Target, 2-C-methyl-D-erythritol 4-phosphate cytidylyltransferase from Verrucomicrobiota: MKTTAILLCAGSGNRMRGRVSDKILAEVQGRPVFAYSLEAFKATRKIHHYVVVYRDEPQREMLEEIFGGISKKPVSWVRGGEERQISVLNALEGTPEDTDTVLIHDCARPLVTVGALKSVLKAAEEDKSAVLAHRVVDTIKEVLDIHQIRQAKLTNLERSKLWAMETPQGFSFKLILGAYRKLLEENIQVTDDTAAVIHFDYPVTVVENFSPNPKITLPEDLALIEFLLEQRKAQTSQ

Starting nanobody binder, numbered sequentially along its chain: DVQLQASGGGSVQAGGSLRLSCVASQNISDFDVVGWYRQVPGSQRERVALIFDDVTSYAGSVEGRFTISRDNAKNSIYLQMNNLKPEDSAVYYCRALGTGDYWGQGTQVTVSS

The predicted pose of the binder on its target:
Amino acid sequence: MKTTAILLCAGSGNRMRGRVSDKILAEVQGRPVFAYSLEAFKATRKIHHYVVVYRDEPQREMLEEIFGGISKKPVSWVRGGEERQISVLNALEGTPEDTDTVLIHDCARPLVTVGALKSVLKAAEEDKSAVLAHRVVDTIKEVLDIHQIRQAKLTNLERSKLWAMETPQGFSFKLILGAYRKLLEENIQVTDDTAAVIHFDYPVTVVENFSPNPKITLPEDLALIEFLLEQRKAQTSQ
Amino acid sequence: DVQLQASGGGSVQAGGSLRLSCVASQNISDFDVVGWYRQVPGSQRERVALIFDDVTSYAGSVEGRFTISRDNAKNSIYLQMNNLKPEDSAVYYCRALGTGDYWGQGTQVTVSS
Repeated sequence: MKTTAILLCAGSGNRMRGRVSDKILAEVQGRPVFAYSLEAFKATRKIHHYVVVYRDEPQREMLEEIFGGISKKPVSWVRGGEERQISVLNALEGTPEDTDTVLIHDCARPLVTVGALKSVLKAAEEDKSAVLAHRVVDTIKEVLDIHQIRQAKLTNLERSKLWAMETPQGFSFKLILGAYRKLLEENIQVTDDTAAVIHFDYPVTVVENFSPNPKITLPEDLALIEFLLEQRKAQTSQ
Repeated sequence: DVQLQASGGGSVQAGGSLRLSCVASQNISDFDVVGWYRQVPGSQRERVALIFDDVTSYAGSVEGRFTISRDNAKNSIYLQMNNLKPEDSAVYYCRALGTGDYWGQGTQVTVSS
């Protein structure tokens, strides 16, 4: 089984509101956010190839230096697109053809655990489509008219059926590449990789994550990541 | 438009085998997904097996016992069902999904204990 890891680093960081120039390169406890994800993938000892999706050449140069200090595995560097969907497609097109399984991960999730990575990989190897997710805690409603939130008409949703999608997301390479190519041909937009296979009614195995795995989206999230790392260290010490 | 004709259902004792066939009126290679689904009265239709390109999927309850295949030259989709159990009793529907979403008329499978 040959596994390629696709590490997505190309996000614009617009929701950082200019307070952080590049959230993937921002340091937490003296290490770039990117390094945490890469170390977790390395620690699985299951990755044969890396595809790193970068935003621009200055970012790529920094990511190359960080990568070279951590891993000696083969790596391909792929420029991202205007949207996540195009960045993933570019990465899949640049993935070695002899790849059996891909793991697709947002590098803005530095707290992914080795155990979670291994569990998603195993599920993807067995079932060809798997996602890391957690159960929804808050009650969630659907706003019927997105343009009218005052006195809004709401629809109840059954919380026990709701899951929050995370990364990594794991797939048979042939499955996910075929799905993305056909979505492009049909001009269909998706927001995550499971949506690509769901469009074709392909089932997805949900792997429950019990560890915090937040995505850095707002500047405040860097402080959250630091706090969670400190808690993780305290637990490991005892 | 596209028509799918399912056949091969019937009655069989537990442990037996059946082979379902589904013949399409048009070129089956034009579809992204071909598959078999089943429904017990009063329940939702459930996925049994499908093929997306060359990638297959099986429901956990049938894995190792059922095999989906297709023959593009004959415009046909097959489901080989081995070691049948009473729980496998249902109406089985073939499906072809591409630019359109087409379903066969169904074929009854009844497995007696």

All structures and outcomes here come from computational predictions of the interface, not from measurements.

## F52L+S57H

Problem: Binder F52, in CDR2, lies against target L175, G178, A179, K182 and F200, and binder S57 against target Y202 and P203. What does F52L+S57H do?

Solution: Predicted binding is reduced, so the starting design remains the current lead. The mutant cannot be placed reliably on the target, leaving no contacts to explain the loss.

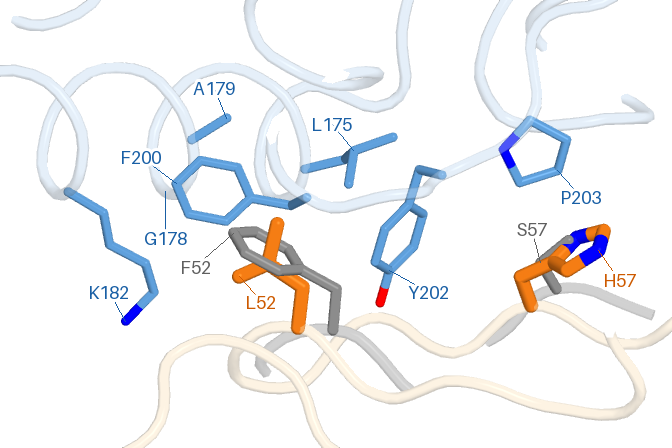
F52L+S57H near target L175, F200 and Y202, with old side chains gray, new ones orange and target residues blue. In every panel, a dashed line is a polar contact in that particular model; the discussion ignores those that don't recur across predictions.

## D32E+F52Y

Problem: Binder D32, in CDR1, forms a salt bridge with target K182, touches F200 and sits near the like-charged E186. How does D32E+F52Y fare, lengthening this acid and adding a hydroxyl to the ring beside target L175?

Solution: The calculation strongly disfavors it. No dependable pose emerges, so crowding by the larger side chains is only a guess.

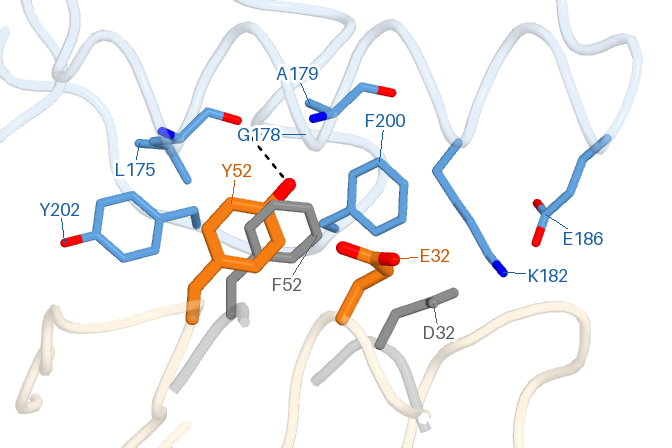
D32E+F52Y near target L175, K182, E186 and F200.

## D53A

Problem: Binder D53, in CDR2, also pairs with target K182. What happens when D53A removes its charge?

Solution: The mutant is expected to be a stronger binder and becomes the current lead. A53 only grazes target K174, L175 and G178, and binder T56 loses its backbone hydrogen bond to target K128. Stripping water from an acid beside this helix may cost more than the salt bridge repays.

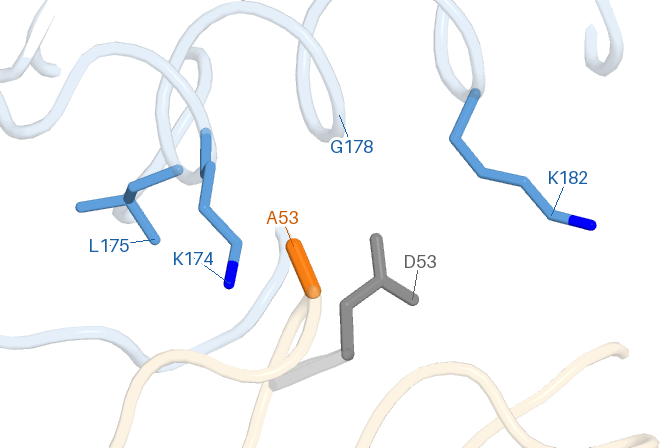
D53A beside target K174, L175, G178 and K182.

## S57N+L97R

Problem: Binder S57 rests on target Y202 and P203, while binder L97, in CDR3, just reaches target H199. What follows from S57N+L97R?

Solution: Predicted binding is improved, and both substitutions are kept. N57 retains the same neighbors, while R97 hydrogen-bonds to the side chain and backbone of target H199. Arginine's long polar reach plausibly helps, though neither substitution is tested alone.

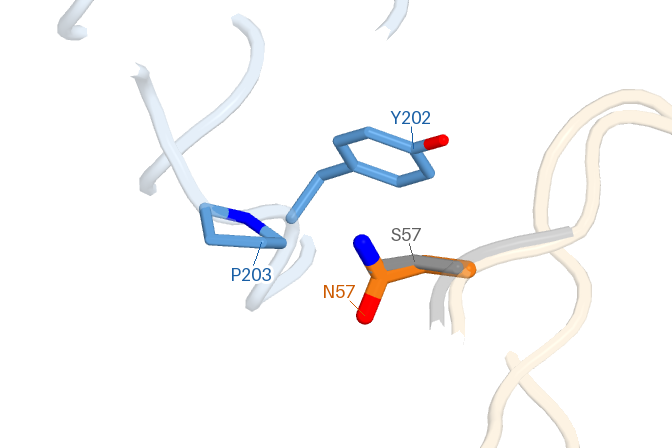
S57N beside target Y202 and P203.

## D30R+F52L

Problem: Binder D30, in CDR1, has no lasting target contact, and binder F52 covers target L175, G178, A179 and F200. How does D30R+F52L compare with the current lead?

Solution: It is expected to be a weaker binder. R30 finds no steady partner, and L52 meets target L175, F200 and Y202 but leaves G178 and A179. Thinner packing on the helix, the charge reversal, or both could be responsible.

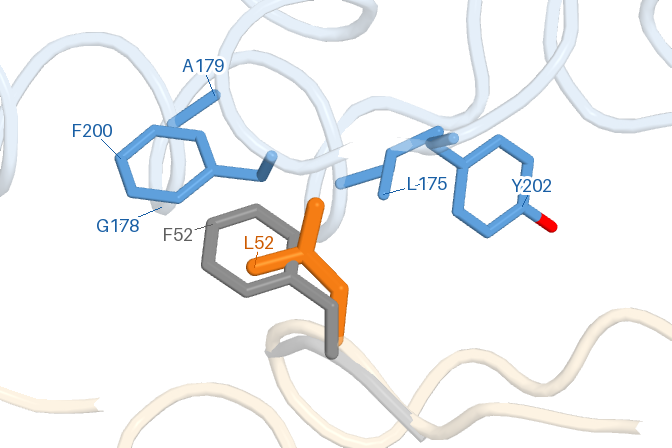
F52L among target L175, G178, A179, F200 and Y202.

## R95S

Problem: Binder R95, in CDR3, makes a salt bridge with target D201. What is the effect of R95S?

Solution: This mutant is disfavored by the calculation. S95 makes no steady contact, and binder Y37 loses its hydrogen bond to target D201. Binder R97 now pairs with that acid, apparently without making up the loss.

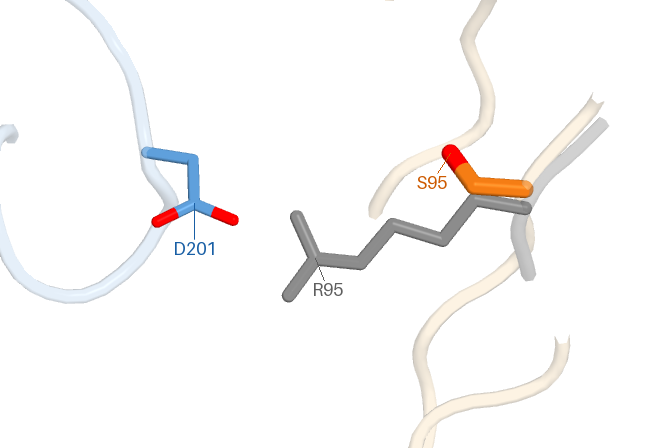
R95S near target D201.

## L50N+F52L+R97K

Problem: Binder L50, in CDR2, touches target Y202, binder F52 lies on target L175 and F200, and binder R97 bonds to target H199. What does L50N+F52L+R97K bring?

Solution: Predicted binding is greatly reduced, and the binder's position is uncertain. A polar amide may suit the aromatic target Y202 poorly, but its effect cannot be separated from the others.

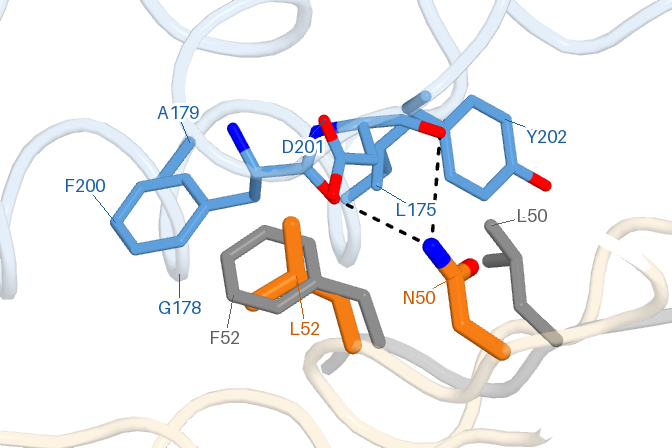
L50N+F52L near target L175, F200, D201 and Y202.

## F52L+A53G+T56I

Problem: Binder F52 and, more lightly, A53 meet the target helix around L175, while the backbone of binder T56 bonds to target Y202. How does F52L+A53G+T56I fare?

Solution: A much weaker binder is expected. With no trustworthy pose the cause stays open, although smaller side chains and a flexible glycine might loosen CDR2.

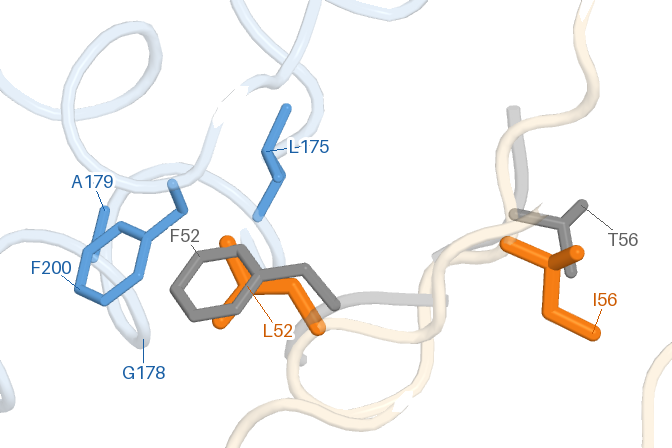
F52L+T56I with target L175, G178, A179 and F200.

## A53F+V55A

Problem: Binder A53 skims the target helix, and binder V55, also in CDR2, nestles among target K128, K174, L175 and Y202. What if A53F+V55A redistributes their bulk?

Solution: Predicted binding is reduced. F53 rests on target G178, and A55 keeps only K128 and Y202. Binder D54 gains contacts with target S172 and K174, but binder T56 loses its bond to Y202. Valine may fill its niche in a way that bulk elsewhere cannot replace.

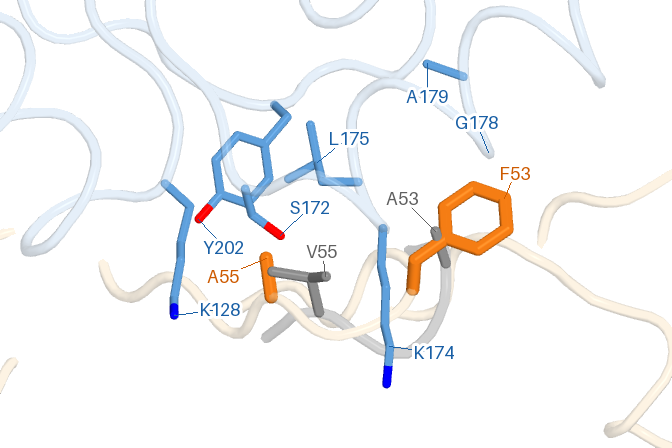
A53F+V55A among target K128, K174, L175, G178 and Y202.

## V33P+F52L

Problem: Binder V33, in CDR1, touches target F200, which binder F52 also covers along with L175, G178 and A179. What does V33P+F52L do?

Solution: The calculation favors it, making it the current lead. P33 stays on target F200, and L52 contacts L175, F200 and Y202. Binder R97 gains a salt bridge to target E186 and packing on F200, while binder D32 leaves both target K182 and the repelling E186. Since earlier mutants containing F52L are disfavored, proline may shape CDR1 in a way that lets leucine fit.

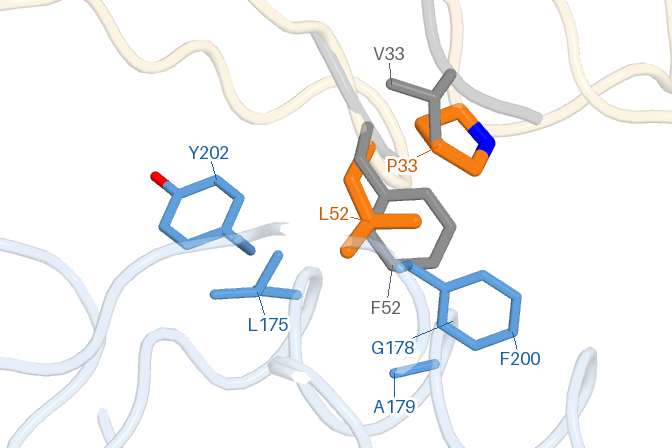
V33P+F52L beside target L175, F200 and Y202.

## A53D

Problem: Binder A53 still brushes target K174, L175 and G178. What happens when A53D restores the original acid in this setting?

Solution: Predicted binding is sharply reduced. Binder D53 and D32 both pair with target K182, while binder R97 loses E186 and F200. Alongside the earlier D53A result, this suggests that an acid suits the spot poorly even when it forms a salt bridge.

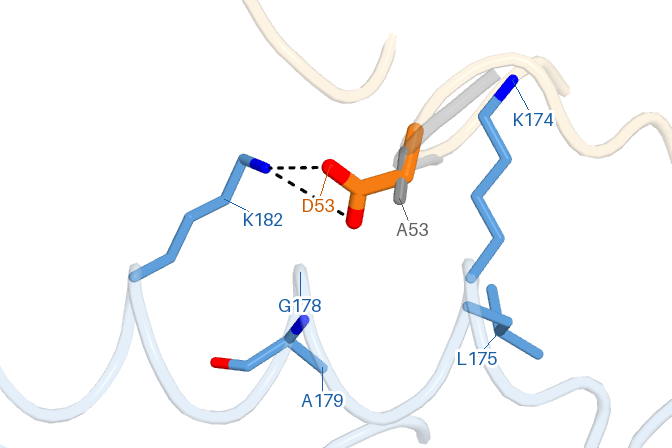
A53D beside target K174, G178 and K182.

## D30T+P33L+R97N

Problem: Binder D30 just reaches target K182, binder P33 sits on target F200, and binder R97 engages target E186, H199 and F200. What comes of D30T+P33L+R97N?

Solution: It is heavily disfavored by the calculation. T30 has no stable contact, L33 stays on target F200, and N97 only skims K182, E186 and F200. Losing arginine's charge and reach is a likely contributor.

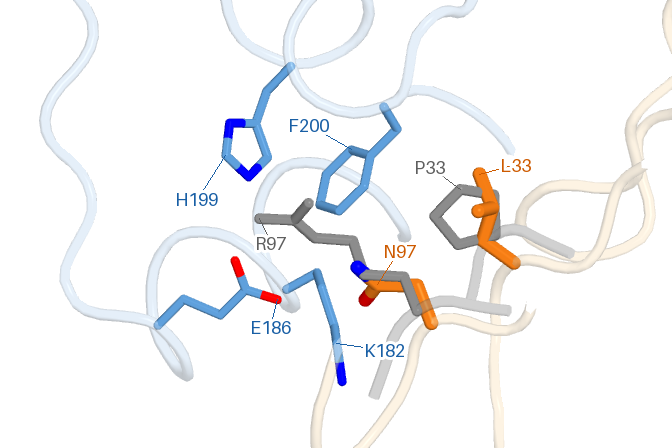
P33L+R97N near target K182, E186, H199 and F200.

## D54G+T56I+R95K

Problem: Binder D54, in CDR2, leans on target K174, the backbone of binder T56 bonds to target Y202, and binder R95 pairs with target D201. How does D54G+T56I+R95K compare?

Solution: It is expected to be a stronger binder, and all three substitutions carry forward. G54 hardly meets target K174, I56 keeps the backbone bond, and K95 has no steady partner. These contacts do not explain the gain, but they suggest that the salt bridge from position 95 is dispensable here.

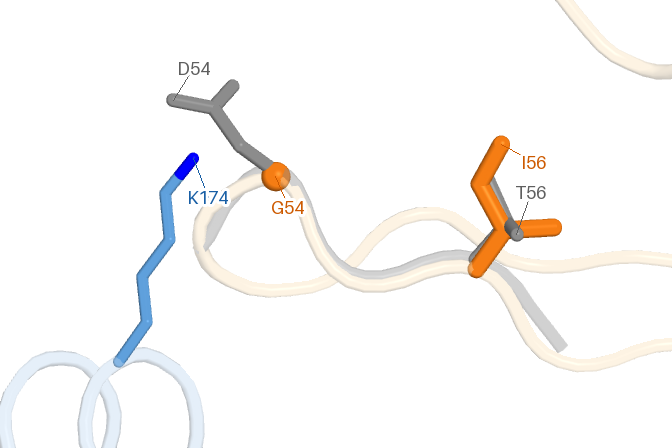
D54G+T56I with target K174.

## L52F+A53L+V55W

Problem: Binder L52 touches target L175, F200 and Y202, binder A53 grazes the helix, and binder V55 meets target K128, K174, L175 and Y202. What if L52F+A53L+V55W enlarges all three?

Solution: Predicted binding is greatly reduced. F52 adds target A179 and K182, and L53 settles on L175 and G178, but W55 loses K174 and Y202. The backbone bond from binder I56 to target Y202 also disappears, so the bulk may displace CDR2.

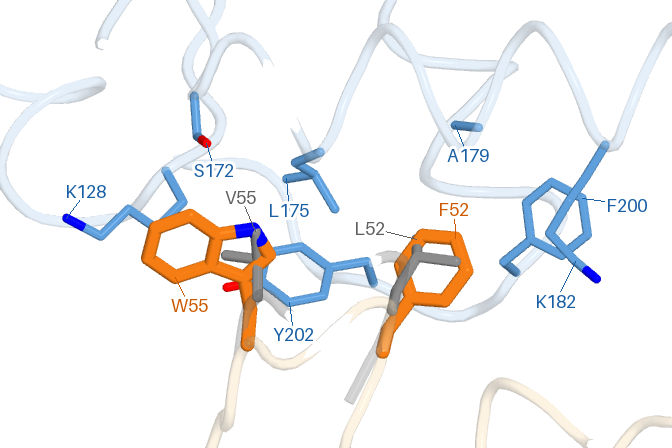
L52F+V55W among target K128, L175, F200 and Y202.

## L50Y+L52F

Problem: Binder L50 and L52 both lie against target Y202, the latter also reaching L175 and F200. How do the aromatic rings of L50Y+L52F fare?

Solution: The mutant is expected to be a far weaker binder. Y50 hydrogen-bonds to the target backbone at D201 and Y202, and F52 trades Y202 for A179. Binder I56 again loses its backbone bond, perhaps because the rings prevent a close approach.

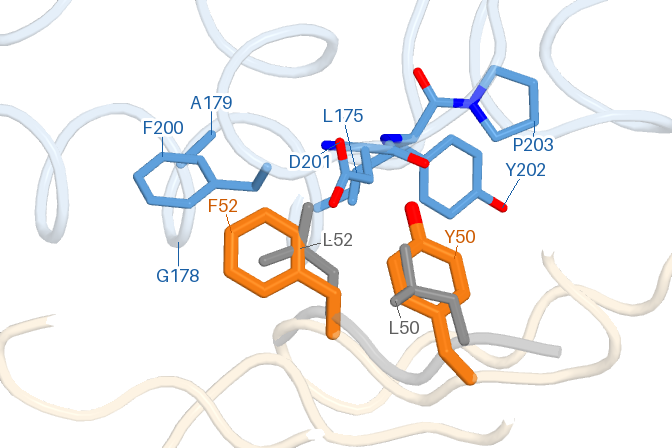
L50Y+L52F beside target L175, F200, D201 and Y202.

## P33I+A53D+V55S

Problem: Binder P33 contacts target F200, binder A53 skims the helix, and binder V55 sits by target L175 and Y202. What does P33I+A53D+V55S change?

Solution: The calculation strongly disfavors it and gives no reliable placement. This fits the earlier penalty for A53D, although losing proline and the nonpolar valine may also matter.

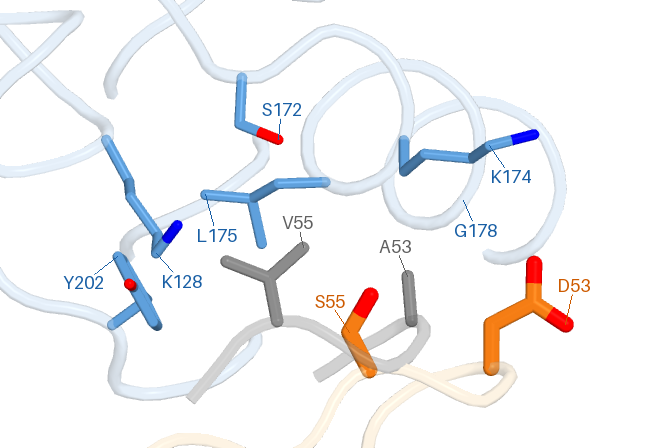
A53D+V55S near target K128, K174, L175 and Y202.

## G54L+R97S

Problem: Binder G54 lightly touches target K174, and binder R97 spans target E186, H199 and F200. What results from G54L+R97S?

Solution: Predicted binding is much reduced. L54 finds no lasting contact, and S97 merely brushes target K182. Serine probably cannot replace arginine's interactions, though losing glycine could also strain CDR2.

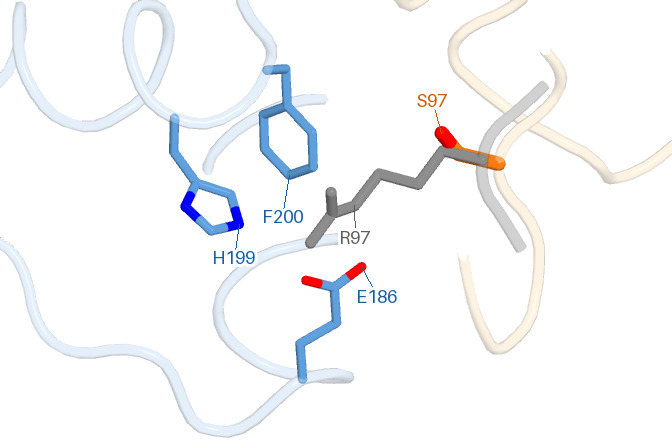
R97S near target E186, H199 and F200.

## The final design and what the target wants

The best design carries V33P+F52L+D53A+D54G+T56I+S57N+R95K+L97R. It is expected to be a far stronger binder than the starting design, and its interface is predicted with confidence.

Final sequence: DVQLQASGGGSVQAGGSLRLSCVASQNISDFDPVGWYRQVPGSQRERVALILAGVINYAGSVEGRFTISRDNAKNSIYLQMNNLKPEDSAVYYCKARGTGDYWGQGTQVTVSS

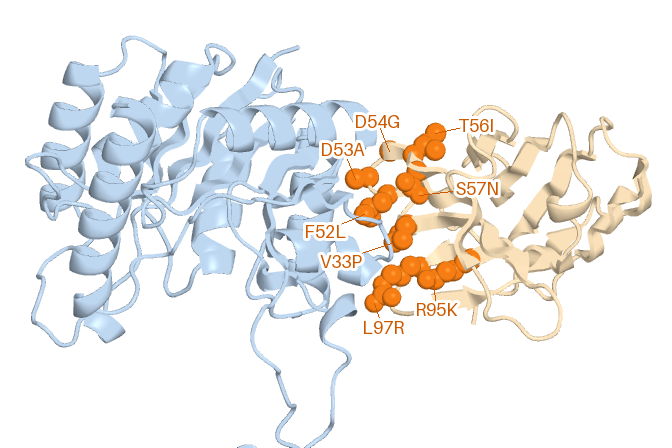
The final complex, with the target pale blue, the binder pale orange and side chains that differ from the start as orange spheres.

The predictions favor compact nonpolar side chains over the target patch of L175, F200 and Y202, supplied by binder P33, L50, L52 and V55. Leucine at 52 is favored only in designs that also have proline at 33. Along the adjoining target loop, binder Y37 hydrogen-bonds to D201 and the backbone of binder I56 to Y202, while binder R47 and N57 rest on target P203. In CDR3, the favored designs have a long, positive arginine at 97 reaching target E186, H199 and F200, and in the final design the backbone of binder G98 bonds to target K182.

The calculations also favor a small, neutral alanine at binder position 53 and argue most clearly against an acid there. With less certainty, because these substitutions come in combinations, they disfavor replacing binder R97, shrinking V55, making position 50 polar, or crowding CDR2 with large rings. Extra salt bridges and hydrogen bonds do not ensure better predicted binding when they come at the expense of this close fit.